Researcher: The target is a DUF4354 domain-containing protein from Devosia chinhatensis: MAALAAFTTLAVATPALANDDIAIIATERANGSMALGDTIAYSKSFDIALTNTVDEPVALEDLCLVAVTAEGDTFVLDTVDESLTTGMIEPGAALNGIAVFSSDSITVHTASAVRAGSDC

The starting minibinder is: KIRAYLEKEDKYPGGIEAFIQRSLQDPDGVVLPINPDVTDENFDEEIEKVREKIKKLLDEGKKLIVVLREIPNKYQESFAKAVVEVWKELQ

Structure prediction before any mutation:
Amino acid sequence: MAALAAFTTLAVATPALANDDIAIIATERANGSMALGDTIAYSKSFDIALTNTVDEPVALEDLCLVAVTAEGDTFVLDTVDESLTTGMIEPGAALNGIAVFSSDSITVHTASAVRAGSDC
Amino acid sequence: KIRAYLEKEDKYPGGIEAFIQRSLQDPDGVVLPINPDVTDENFDEEIEKVREKIKKLLDEGKKLIVVLREIPNKYQESFAKAVVEVWKELQ
Repeated sequence: MAALAAFTTLAVATPALANDDIAIIATERANGSMALGDTIAYSKSFDIALTNTVDEPVALEDLCLVAVTAEGDTFVLDTVDESLTTGMIEPGAALNGIAVFSSDSITVHTASAVRAGSDC
Repeated sequence: KIRAYLEKEDKYPGGIEAFIQRSLQDPDGVVLPINPDVTDENFDEEIEKVREKIKKLLDEGKKLIVVLREIPNKYQESFAKAVVEVWKELQ
């Protein structure tokens, strides 16, 4: 009597950038702070690599970068190299630059990833 | 204020940097970058160095922005707050 062992392969769903044609790799670069009279602002910079993952050119003008913590907090883009915001990225090509995110909360220093936002 | 600028920033370059650039259009504006190698032992000494720099600039009538660079994460918030307190004392 042969026992039929059914192994169910567990599909590991890897989080992917939501419907983006551009893959974003962000490497933490530096933390900063700024005193402006009686107020403080904090910043976090990343080295950004953008890769076009589709077989057609993708425009950069609508790309919205958002810094994210492990807890899901998000931070707005403060400054970014112009090469990451203008023109097109060709199929299979990659672009590199620096992006800086800012907040009035020190929590921005805990941001470890950058993703595409939907409404910048 | 800085909060208002951050909340109204464009999605692209010009946020805090735009605020700094507008402040520097004032002929009395100055950016003071500092990157002290802060430790528990030298914290107060480094603050006193910053006090002297701020005092000199304020005595010259400058409107200043202090930028902290490459400070160890442990001290980023506490040192920035101490700088603000120095600024308040010198008003």

Modeller: All structures and binding changes here are computed from modelled interfaces, not measured.

Researcher: What does G14->Q/Q76->L/W87->Y do? Binder G14 grazes target D78 and T79. On helix 4, Q76 hydrogen-bonds to target N31 and S33, and W87 rests on target G37 and D38.

Modeller: Predicted affinity decreases sharply, and no reliable pose emerges. Leucine cannot make glutamine's side-chain hydrogen bonds, a plausible cause, though the mutations aren't separated.

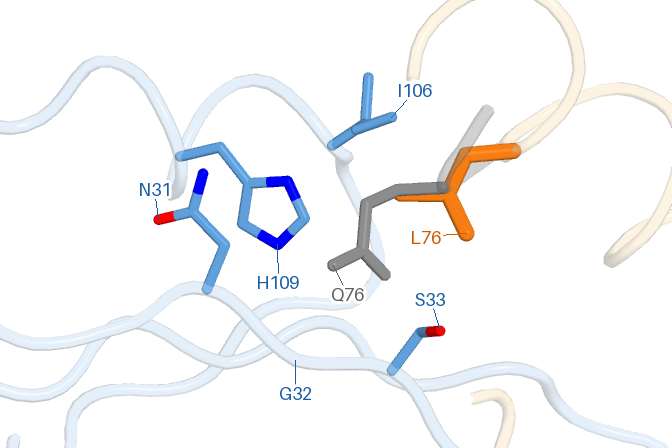
Q76->L near target N31, S33 and H109, with the old side chain gray, the new orange and target residues blue. In every panel, a dashed line is a polar contact in that particular model; the text goes by what most predictions agree on, which may be fewer bonds.

Researcher: And L68->W/Q76->N? Binder L68, on strand 2, pairs backbones with target S33.

Modeller: This mutant is predicted to be deleterious. In a shifted pose, W68 touches target S33 and M34 without the backbone bond. N76 bonds to target S33 but not N31, perhaps being too short.

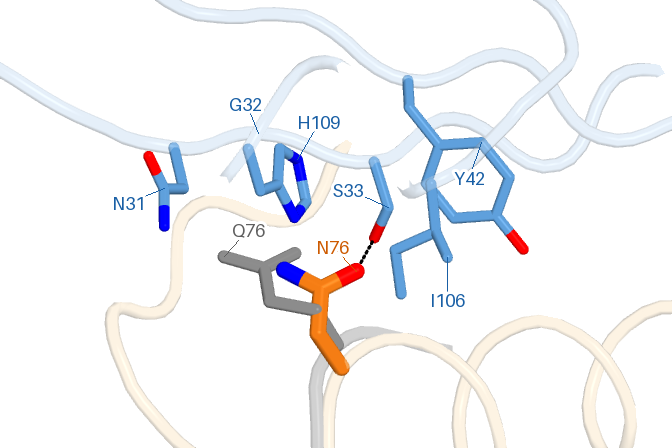
Q76->N near target N31, S33 and H109.

Researcher: What about L6->D/P13->G/E77->R? Only E77, on helix 4, has a steady contact, with target I106.

Modeller: Predicted affinity is about unchanged, so the start remains the running best. R77 still touches target I106, suggesting that contact tolerates either charge.

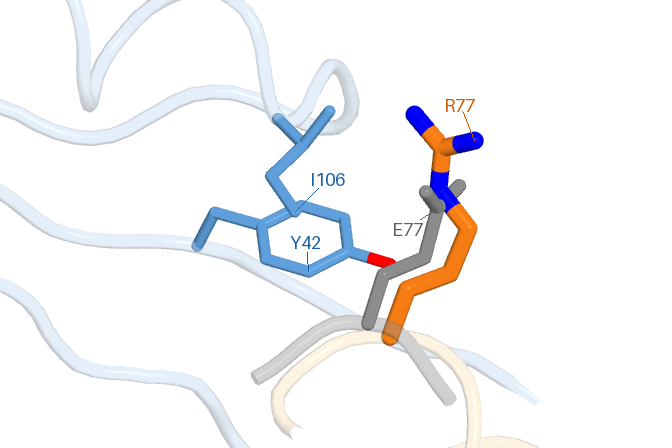
E77->R beside target Y42 and I106.

Researcher: In P13->T/K88->H, loop residue P13 has no steady contact, and K88 on helix 4 grazes target D38.

Modeller: Predicted affinity decreases. H88 settles against target D38 and the pose shifts. Losing proline may loosen the loop, but the contacts give no clear explanation.

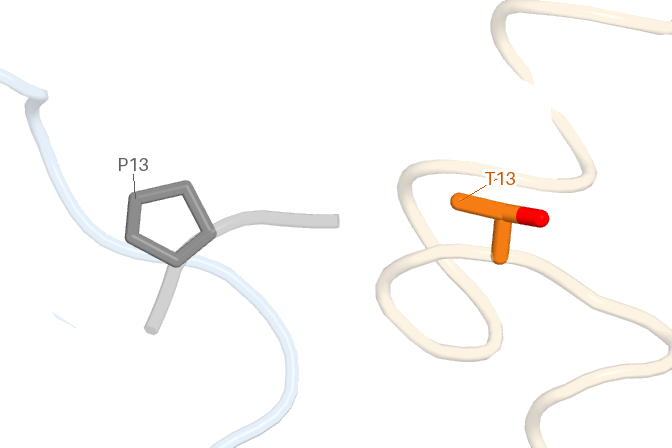
P13->T, with the old binder laid onto the new pose.

Researcher: How does E17->V/L64->V/L68->I fare? E17 on helix 2 touches target T79, L64 on strand 2 grazes target G37, and L68 pairs with target S33.

Modeller: It is predicted to be beneficial and becomes the running best. The pose shifts, with V17 still on target T79, V64 brushing target A35 through G37, and I68 keeping the backbone bond. Beta-branched residues favor strands, so V64 and I68 may steady the pairing.

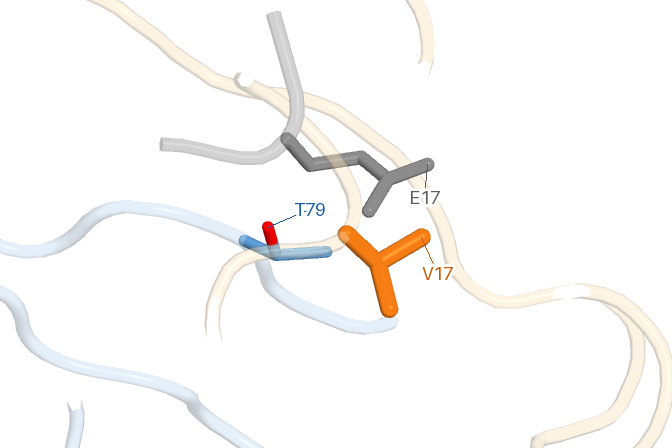
E17->V beside target T79, with the old binder laid onto the new pose.

Researcher: And A18->S/I20->L, on helix 2? A18 has no steady contact, while I20 touches target M34.

Modeller: Predicted affinity increases, and both mutations carry forward. S18 makes a backbone hydrogen bond to target D78, and L20 reaches target L36 as well as M34. Either the bond or the wider hydrophobic coverage could help.

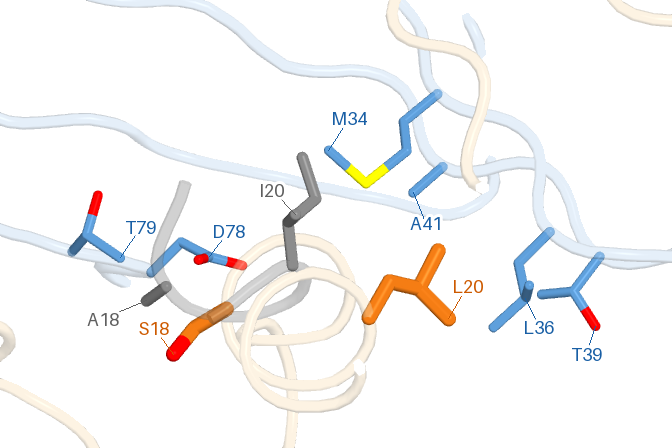
I20->L and A18->S near target M34, L36 and D78.

Researcher: What of I16->F/K56->E/V66->A? I16 touches target A41 and makes backbone bonds to target D78 and S102. K56 lacks steady contacts, and V66 pairs with target A35.

Modeller: The mutant is predicted to be strongly deleterious. A66 keeps its pairing, but F16 lies against target G32 through M34 and S43, without the earlier bonds. The bulky ring may force this shift.

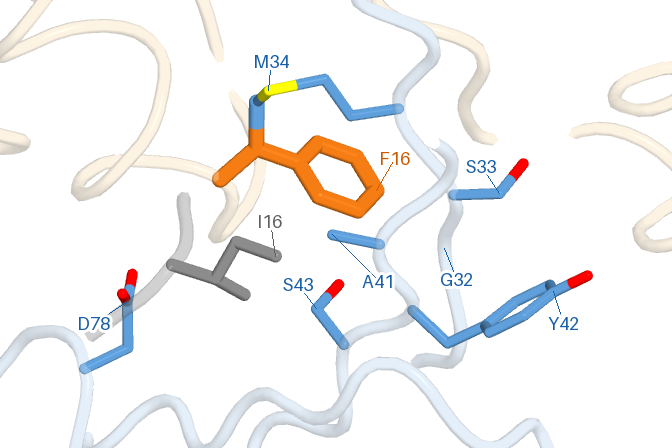
I16->F near target M34, A41 and S43, with the old binder laid onto the new pose.

Researcher: Take K8->I/E70->R/E77->D. K8 on helix 1 has no steady contact, loop residue E70 grazes target N31, and E77 leans on target Y42 and I106.

Modeller: Predicted affinity decreases greatly. D77 hydrogen-bonds to target Y42, but the pose moves, and binder V17 and L20 lose target M34 and L36 respectively. Those losses may outweigh the contacts gained.

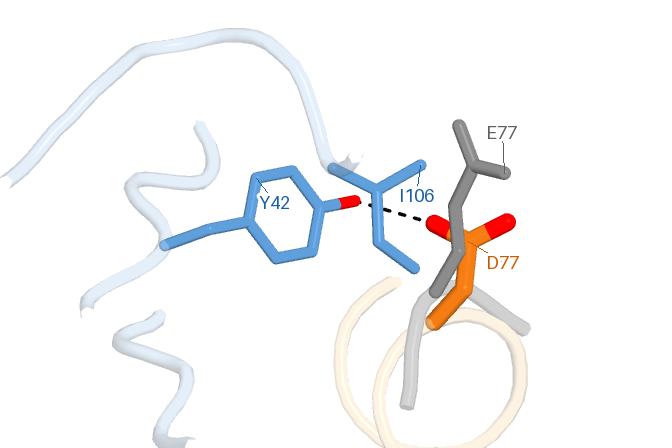
E77->D beside target Y42 and I106.

Researcher: What about K8->E/E77->D, from those same contacts?

Modeller: Predicted affinity decreases, although D77 again bonds to target Y42. Aspartate's shorter chain may fit less well, but both mutants also replace K8, so the cause is uncertain.

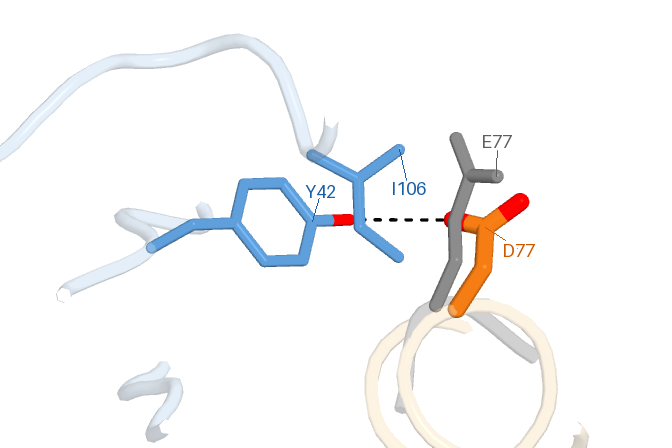
E77->D with target Y42 and I106.

Researcher: And E9->R/P13->Y/G14->S? Of these helix 1 and loop residues, only G14 even brushes the target, at D78 and S102.

Modeller: That is predicted to be deleterious. R9 and Y13 graze target D78 and T79 respectively, while binder I16 loses both backbone bonds. Replacing proline and glycine may reshape the loop before helix 2.

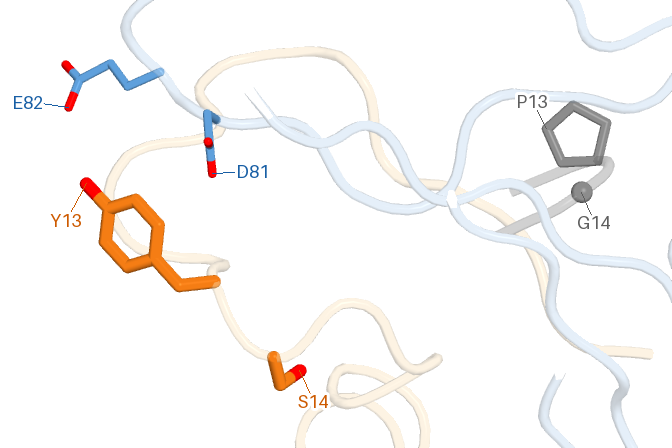
P13->Y and G14->S near target D81 and E82, with the old binder laid onto the new pose.

Researcher: In R3->L/V67->R, R3 on helix 1 touches target T85, and V67 on strand 2 touches target M34.

Modeller: The pair is predicted to be neutral and isn't kept. L3 loses its contact, while R67 still meets target M34, probably through its aliphatic stem.

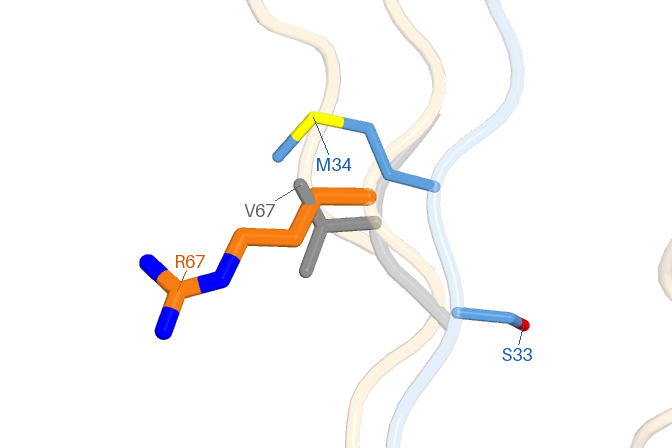
V67->R beside target S33 and M34.

Researcher: How about I65->L/V66->A/N73->S? I65 sits against target M34 and L36, V66 pairs with target A35, and N73 on helix 4 hydrogen-bonds to target N31.

Modeller: Predicted affinity increases, giving a new running best. L65 and A66 preserve those contacts, S73 only grazes target N31, and binder K63 gains target L36. The strand may fit more snugly. A66's presence here also suggests it wasn't the main problem alongside F16.

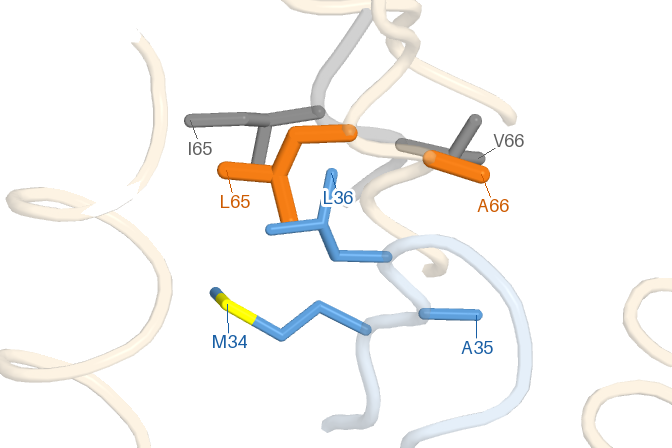
I65->L and V66->A along target M34, A35 and L36.

Researcher: And P13->A/R69->W? Neither loop residue steadily contacts the target.

Modeller: Predicted affinity decreases steeply. Neither replacement makes steady contact, yet the pose shifts: binder A4 pairs with target D78 and V80, and binder I16 loses its backbone bonds. The effect seems indirect, perhaps through loop shape.

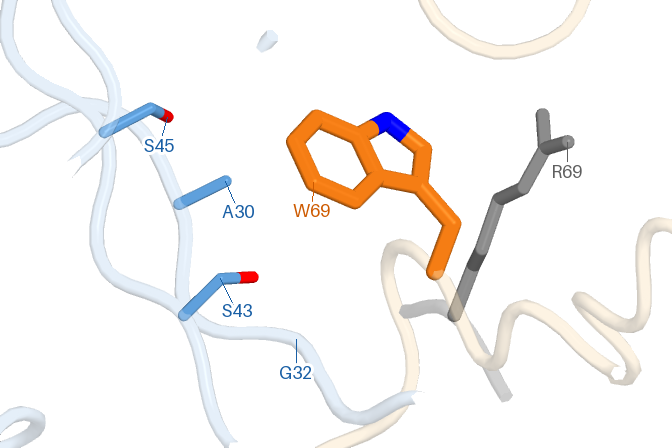
R69->W near target A30, G32, S43 and S45.

Researcher: What does Y12->L/Q21->L/S78->L do? Loop residue Y12 grazes target T39 and D104, Q21 on helix 2 grazes target M34, and binder S78 on helix 4 has no steady contact.

Modeller: It is predicted to be beneficial and becomes the running best. None of the leucines steadily touches the target, but in the shifted pose binder I68 rests on target S33 and binder S73 hydrogen-bonds to target H109. Leucine may stabilize the helices, though the contacts can't establish that.

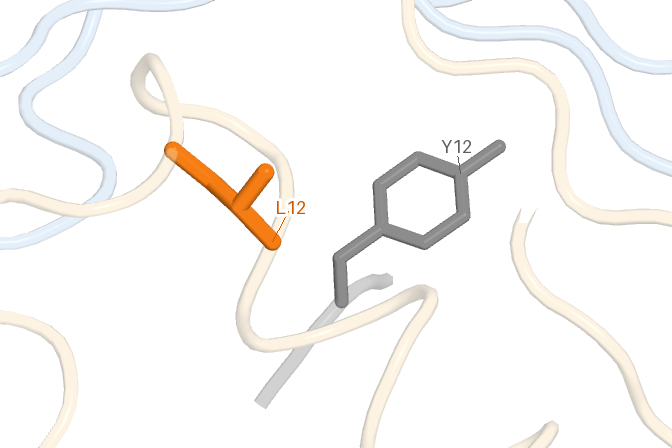
Y12->L, with the old binder laid onto the new pose.

Researcher: Consider D10->M/P13->L/L65->F. The two loop residues lack steady contacts, while L65 covers target M34 and L36.

Modeller: There is a large decrease in predicted affinity. F65 retains only target L36, and binder S73 loses target H109. The ring may be too bulky, or the loop changes may be responsible.

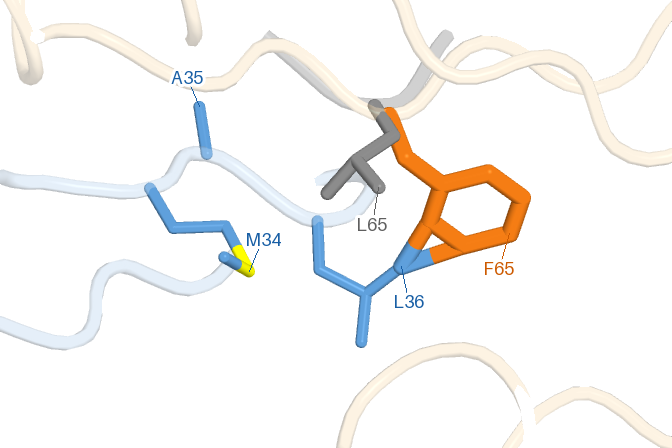
L65->F beside target M34, A35 and L36.

Researcher: And P13->Y/S23->V/I68->L? P13 has no steady contact, S23 on helix 2 grazes target L36, and I68 pairs with target S33.

Modeller: This is predicted to be strongly deleterious, with no dependable pose to interpret. L68 paired with the target in the starting design, so it may not be the sole cause.

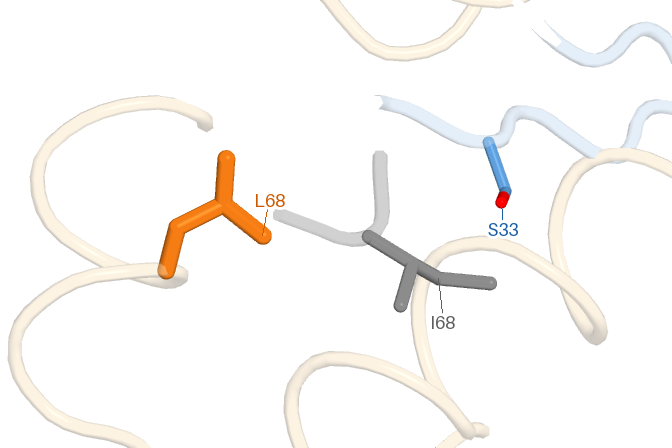
I68->L beside target S33, with the mutant laid onto the earlier pose.

Researcher: Which design is best overall?

Modeller: The one carrying Y12->L/E17->V/A18->S/I20->L/Q21->L/L64->V/I65->L/V66->A/L68->I/N73->S/S78->L, with a confidently modelled interface and predicted affinity far above the start: KIRAYLEKEDKLPGGIVSFLLRSLQDPDGVVLPINPDVTDENFDEEIEKVREKIKKLLDEGKKVLAVIREIPSKYQELFAKAVVEVWKELQ

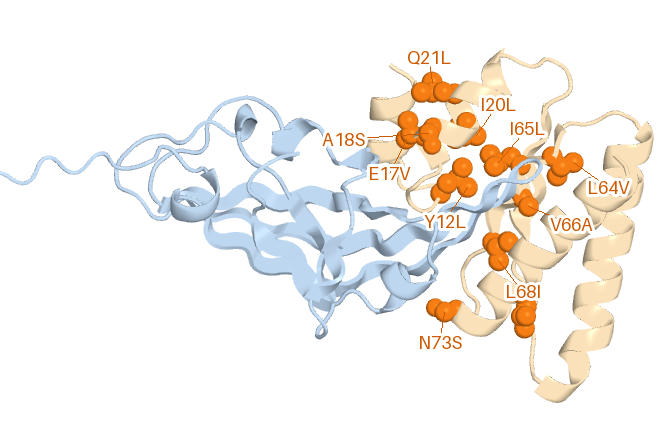
The final complex, target pale blue and binder pale orange, with mutated side chains as orange spheres.

Researcher: What does this target want from a binder?

Modeller: The predictions favor a strand pairing its backbone with target A35 and S33 through binder positions 66 and 68, where alanine and isoleucine suit. Medium aliphatic side chains, such as binder L65, cover target M34 and L36.

On helix 4, they favor polar S73 and Q76 bonding around target N31, S33 and H109, with E77 against target Y42 and I106. Nonpolar A80, V83, V84 and W87 cover target A35, G37, D38 and I40. The backbone near binder G15 bonds to target D78.

They disfavor aromatics at binder 16, 65 and 68 and replacing Q76, and no mutant lacking P13 improves predicted affinity. Because the mutations come in groups, each single-position preference remains an inference.